Biochemist: Which surface of the target, an alkylhydroperoxidase from an unclassified Thermotoga, does our nanobody cover?

Structural biologist: A mostly helical patch. One side runs from target M19 through R22, N23 and F26 to the loop residue D28, and the other includes K59, E62 and L63. All structures and binding outcomes here come from prediction, not measurement.

Biochemist: Here are the sequences, each numbered sequentially, with no antibody numbering scheme.

Target: MGDFELWRKTFPEVSGAVMRMRNKSFSDGAIPAKYKVLMALLVSVMEKCKPCAQSYYRKALELGATDEEIKEVFEVAITMGACISETWAREVWKYGRNIENQGESCCK

Starting nanobody: EVQLVESGGGLVQAGESLRLSCAASGSTLKLRAAGWYRQPPGKQREGVAAINAAGKTEYAESVKGRFAISKANAKNTVYLQMNSLRPEDTAVYYCKVLLGMDYYWGQGTQVTVSS

Here is the predicted structure of the unmutated complex.
Amino acid sequence: MGDFELWRKTFPEVSGAVMRMRNKSFSDGAIPAKYKVLMALLVSVMEKCKPCAQSYYRKALELGATDEEIKEVFEVAITMGACISETWAREVWKYGRNIENQGESCCK
Amino acid sequence: EVQLVESGGGLVQAGESLRLSCAASGSTLKLRAAGWYRQPPGKQREGVAAINAAGKTEYAESVKGRFAISKANAKNTVYLQMNSLRPEDTAVYYCKVLLGMDYYWGQGTQVTVSS
Repeated sequence: MGDFELWRKTFPEVSGAVMRMRNKSFSDGAIPAKYKVLMALLVSVMEKCKPCAQSYYRKALELGATDEEIKEVFEVAITMGACISETWAREVWKYGRNIENQGESCCK
Repeated sequence: EVQLVESGGGLVQAGESLRLSCAASGSTLKLRAAGWYRQPPGKQREGVAAINAAGKTEYAESVKGRFAISKANAKNTVYLQMNSLRPEDTAVYYCKVLLGMDYYWGQGTQVTVSS
């Protein structure tokens, strides 16, 4: 598989910048790299990026993440999905029932 | 530019040992994980050994008990100790490292085991 290497050679400035950002952001700091990779896995699941999720799942294992830690990432992702939907549903319910808001929406 | 330097291959007789080394240079990035792969003549490349950042190792069944992977993080170097070598271990051996957050492959070193 040389597709990523070809990508880097084709777009060296922006792909190089992304590589530098990734290496800086995922370095060990106040948060160890393993947990930063688990955060990236969470984001990958929430944003539905399959290549991201596959890559960060593998990197999490390689950085020593346990199956239990990864399962908890999925649990958080599921919970946040529910919370996001509930929060939006509550807003829609509120606006649908409030006569004062019907004339003040973004349609002004 | 990152460079991986593999060494330690060669021709040996069955039952002997070899130690492969793979050193990463040209970068200040941390070696986090590594593995060894091999491609026997006329066959597909296969995994041999892996070590994660916590030091947990995994081995192909065919090499368990005979091969040992290790790493020296201060030297950004990974090793494969190969004991009790057999003719079927003959292959080109490749290291693969996670250096920082990107993977790098070595160019391969030939190991030939004669009976």

What does the first step, N52D in the binder's CDR2, do?

Structural biologist: Computed binding stays about level. Either residue rests against target E62, and the added negative charge brings no evident gain or penalty. We keep N52.

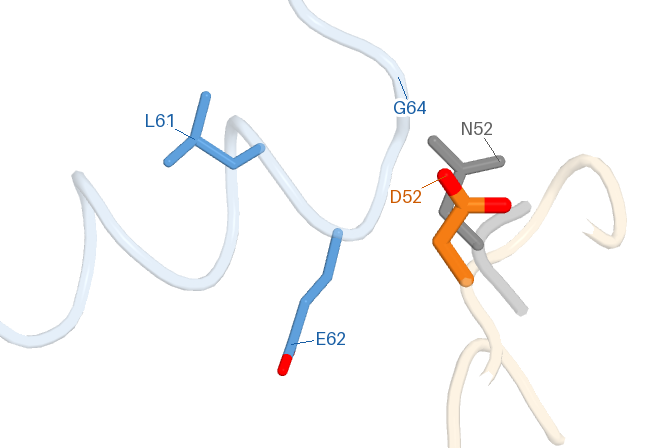
N52D beside target L61, E62 and G64, with the old side chain gray, the new one orange and target residues blue. These views use one predicted model apiece and draw its polar contacts as dashes; the description keeps to bonds found in a majority of the models.

Biochemist: What about D102Y, in CDR3?

Structural biologist: Predicted binding is stronger. The aspartate touches target M19, forms a salt bridge with R22 and hydrogen-bonds to N23. Tyrosine gives up the salt bridge but lies against all of them and reaches F4, so broader nonpolar contact probably outweighs the lost charge pair. Meanwhile, binder M101 gains contact with target Y56, and binder R32 trades its salt bridge to target D28 for a hydrogen bond to the F26 backbone. D102Y enters the working design, against which the next swap is judged.

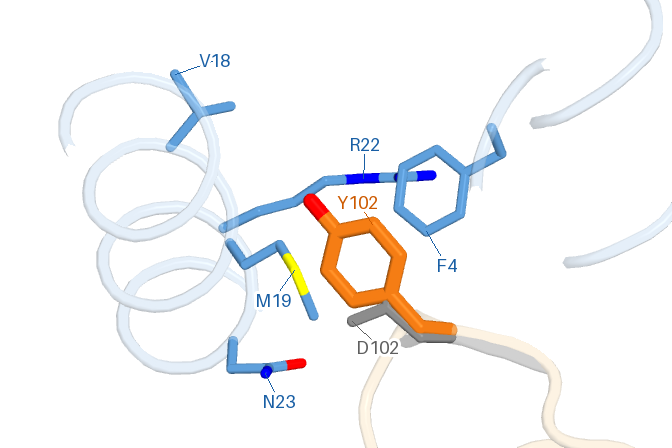
D102Y with target F4, V18, M19, R22 and N23.

Biochemist: And M101T, next door?

Structural biologist: Computed binding goes down sharply. The methionine nestles among target R22, F26, V37 and Y56, while its backbone hydrogen-bonds to N23 and K59. With threonine, the nanobody cannot be placed reliably. A short, branched side chain presumably fails to fill this largely hydrophobic site, so M101 stays.

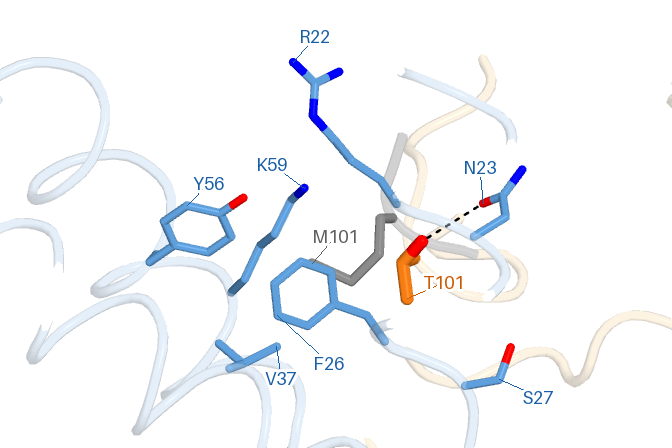
M101T among target R22, N23, F26, S27, V37, Y56 and K59.

Biochemist: How does L99S, also in CDR3, fare?

Structural biologist: It is predicted to be tolerated. Leucine only grazes target N23 and serine makes no consistent contact, so there seems little to lose. With nothing gained, we retain leucine.

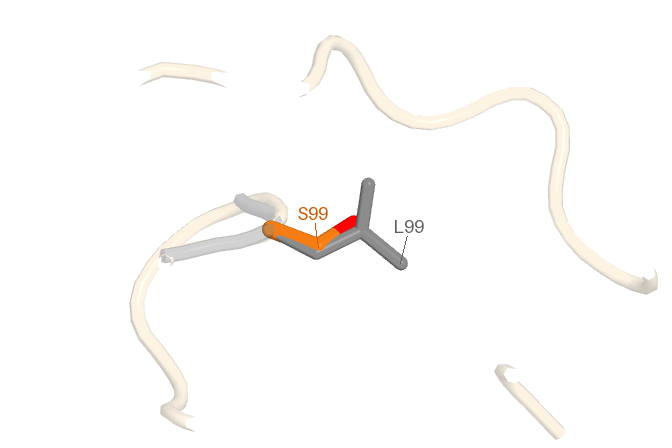
L99S, with no target residue near enough to be drawn.

Biochemist: Suppose we make Y102L.

Structural biologist: Predicted binding is far weaker, and no trustworthy arrangement of the complex emerges. Leucine is hydrophobic, but it may lack the reach and flat face with which tyrosine covers target F4, M19, R22 and N23. Tyrosine stays.

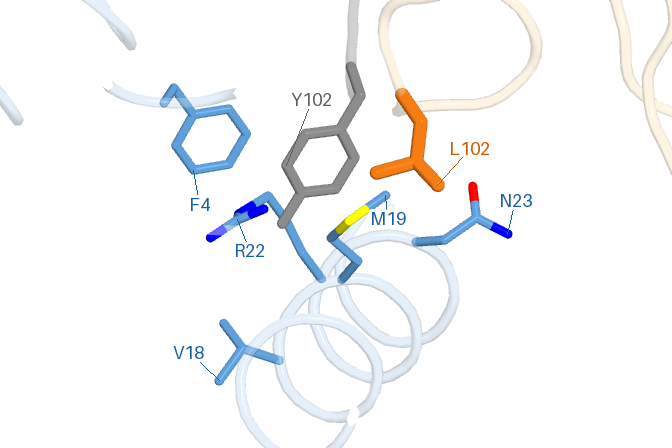
Y102L with target F4, V18, M19, R22 and N23.

Biochemist: Over in CDR1, what comes of L29T?

Structural biologist: Computed binding hardly moves. The smaller, more polar threonine touches target N23 just as leucine does, which suggests this contact does not need a greasy side chain. The working design is unchanged.

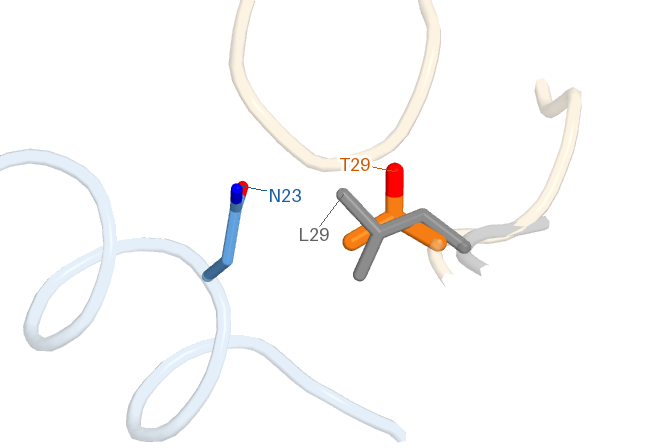
L29T next to target N23.

Biochemist: And L29Y?

Structural biologist: That too is predicted to be neutral. The ring meets target N23 and finds no further partner. Position 29 appears indifferent to size across these residues, and we leave it as leucine.

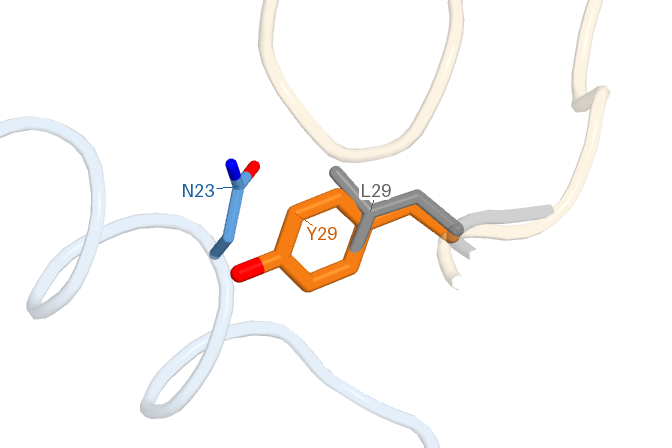
L29Y next to target N23.

Biochemist: Back in CDR3, what does Y102V give?

Structural biologist: A large drop in computed binding, with the nanobody's placement left uncertain. Valine is shorter still than leucine and probably cannot span the surface from target F4 to N23. We hold on to tyrosine.

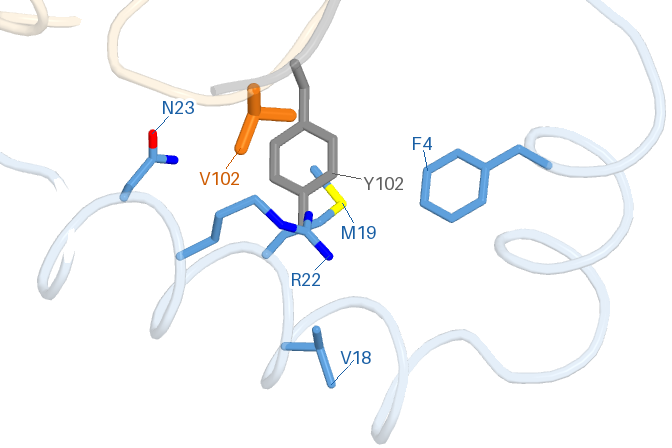
Y102V with target F4, V18, M19, R22 and N23.

Biochemist: What about a larger ring, Y102W?

Structural biologist: It is predicted to be severely damaging, so it is dropped. There is no dependable complex to inspect, but tryptophan may be too wide or wrongly shaped for tyrosine's place against target M19 and R22. Being large and aromatic is apparently not enough.

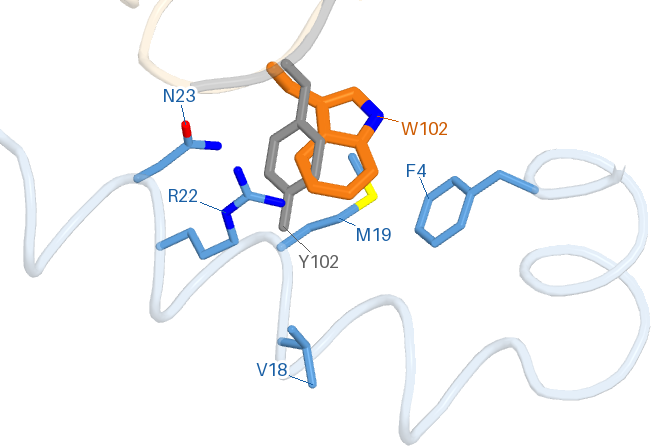
Y102W with target F4, V18, M19, R22 and N23.

Biochemist: What happens with A33W in the binder's CDR1?

Structural biologist: Computed binding goes up. Alanine and tryptophan both contact target E62, so no new partner explains the gain. Plausibly the broad ring covers more of the glutamate's carbon chain than a methyl group can. The working design now carries D102Y + A33W.

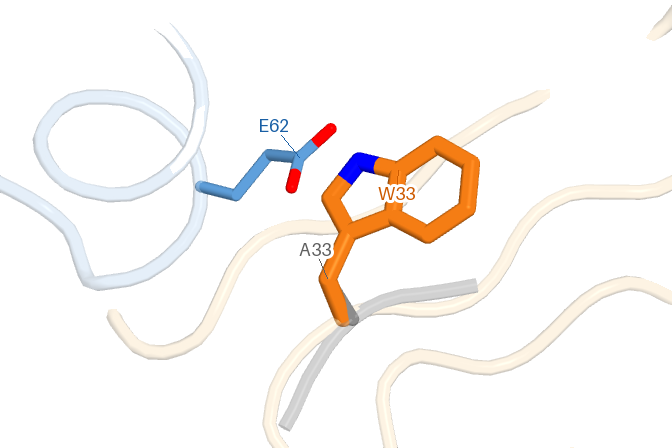
Binder swap A33W beside target E62.

Biochemist: On that design, how does Y102F do?

Structural biologist: Predicted binding is weaker. Tyrosine here also hydrogen-bonds to target R22. Phenylalanine still lies against M19, R22 and N23, but loses that bond and the contact with F4. Since only the hydroxyl differs, it likely supplies both a polar attachment and extra reach. We keep Y102.

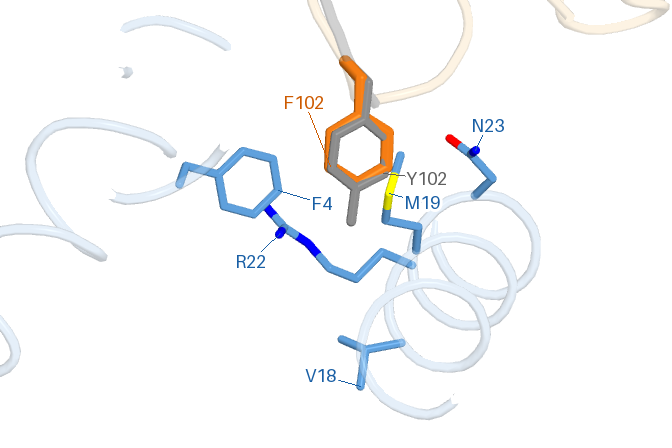
Y102F with target F4, V18, M19, R22 and N23.

Biochemist: And R32W, in CDR1?

Structural biologist: This swap is predicted to be advantageous. Arginine hydrogen-bonds to the backbone of target F26 and leans on L63. Tryptophan loses the bond, keeps L63 and adds the target's own A33. Those side chains are nonpolar, so a ring probably suits them better than a charged group. The working design becomes D102Y + A33W + R32W.

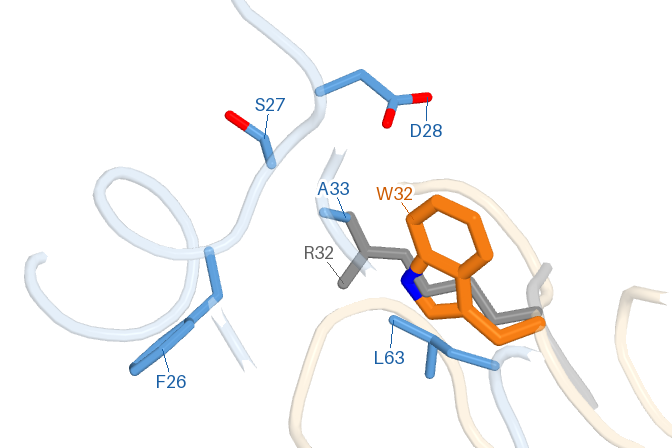
R32W with target F26, S27, D28, A33 and L63.

Biochemist: What if we make W33R in the binder?

Structural biologist: Computed binding falls steeply. One might expect arginine to pair with target E62, but it only brushes the residue that tryptophan rests against. Binder L98 picks up contact with E62, yet CDR2 loosens: N52 loses E62 and its hydrogen bond to the target L61 backbone, and A53 loses its backbone bond to E62. The tryptophan may help seat that neighbouring loop, and it stays.

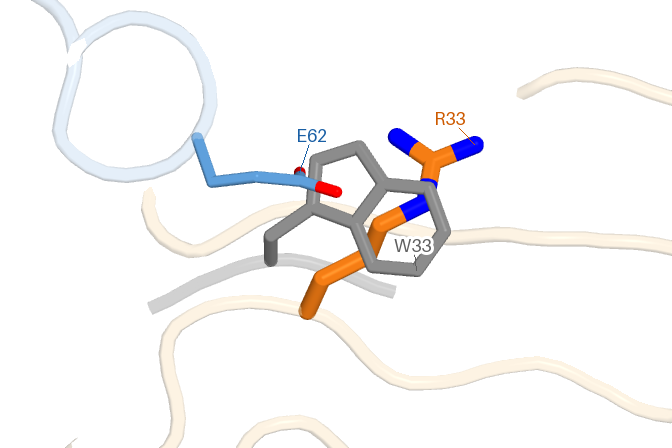
W33R beside target E62.

Biochemist: In CDR2 itself, what does N52M do?

Structural biologist: Predicted binding is much weaker. Methionine still touches target E62 but lacks asparagine's hydrogen bond to the L61 backbone. Given that aspartate was tolerated in the starting design, the position seems to favor a short polar side chain. N52 is retained.

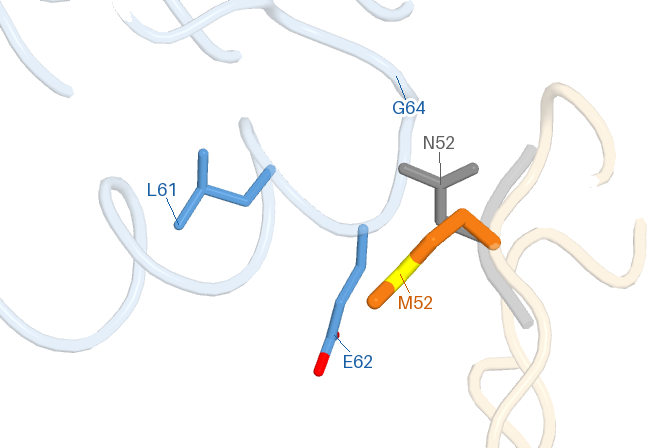
N52M with target L61, E62 and G64.

Biochemist: How does Y102V behave with both CDR1 tryptophans present?

Structural biologist: Computed binding goes down, though less drastically than before. The complex can now be placed, and valine touches only target M19, giving up F4, R22 and N23. Binder M101 also shifts, gaining target L63 but no longer nestling against Y56 and K59. Tyrosine may therefore help position its neighbour, and we keep it.

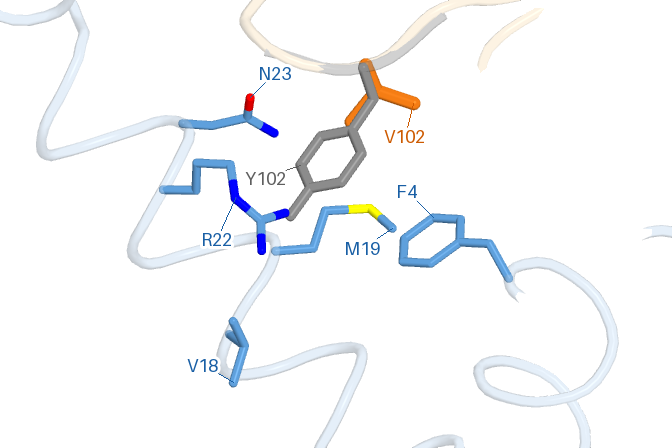
Y102V in the tryptophan-bearing design, with target F4, V18, M19, R22 and N23.

Biochemist: And Y102L in the same setting?

Structural biologist: It is predicted to be damaging, again more mildly than earlier. Leucine likewise retains only target M19, and binder M101 loses target Y56. The CDR1 tryptophans together may steady the complex without making up for the missing ring. Y102 remains.

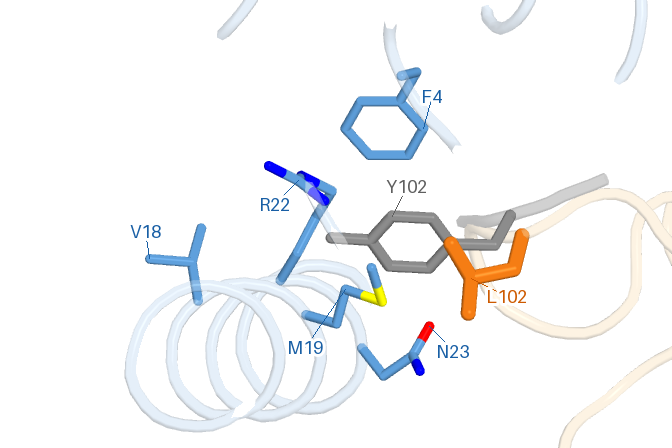
Y102L in the tryptophan-bearing design, with target F4, V18, M19, R22 and N23.

Biochemist: What about Y103S, in CDR3?

Structural biologist: Computed binding drops a long way. Tyrosine lies against target K59 and E62 and hydrogen-bonds to E62, whereas serine holds no lasting contact. Binder W32 gains target D28, but binder L98 loses K59, and M101 loses Y56 and its backbone bond to K59. Serine's hydroxyl probably sits too far back, and the ring seems to brace CDR3. The swap is not kept.

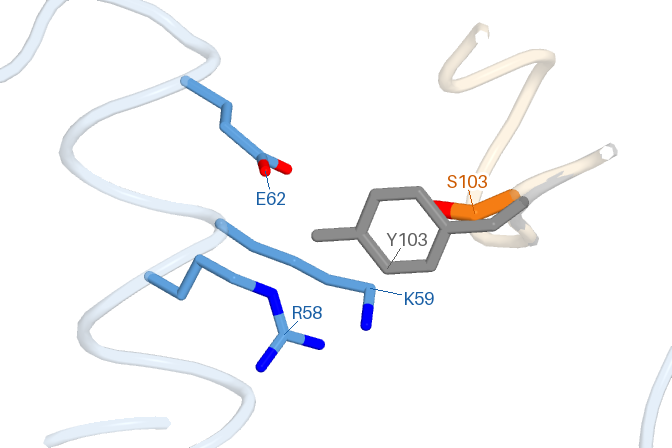
Y103S with target R58, K59 and E62.

Biochemist: Which design comes out best overall?

Structural biologist: The one with R32W + A33W + D102Y. Its predicted binding is far stronger than that of the starting nanobody, and its interface is modelled with confidence.

Final nanobody: EVQLVESGGGLVQAGESLRLSCAASGSTLKLWWAGWYRQPPGKQREGVAAINAAGKTEYAESVKGRFAISKANAKNTVYLQMNSLRPEDTAVYYCKVLLGMYYYWGQGTQVTVSS

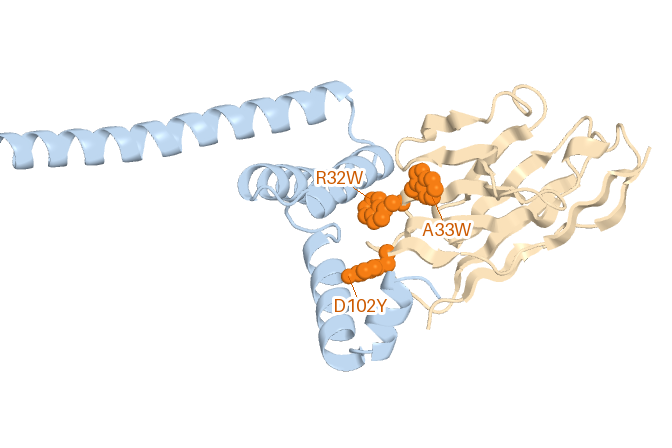
The whole final complex, with the target pale blue, the binder pale orange and the side chains that differ from the start as orange spheres.

Biochemist: So what does this target want from a binder?

Structural biologist: The predictions favor well-fitted hydrophobic and aromatic side chains, supported by hydrogen bonds. In the binder's CDR3, that means a long, flexible methionine at 101 against target F26, V37 and Y56, tyrosine at 102 across F4, M19, R22 and N23, and tyrosine at 103 against K59 and E62. In CDR1, they favor tryptophan at 32 for target A33 and L63, and at 33 for target E62. CDR2 appears to need a short polar residue at 52, beside the backbone bond from binder A53 to target E62. Binder positions 29 and 99 look permissive.

The predictions argue against shortening 101 or 103, putting methionine at 52, or exchanging tyrosine 102 for an aliphatic residue or even another ring. They also caution against choosing by charge alone: aspartate at 102 and arginine at 33 both sit by oppositely charged target residues, yet aromatic side chains give stronger computed binding in both places.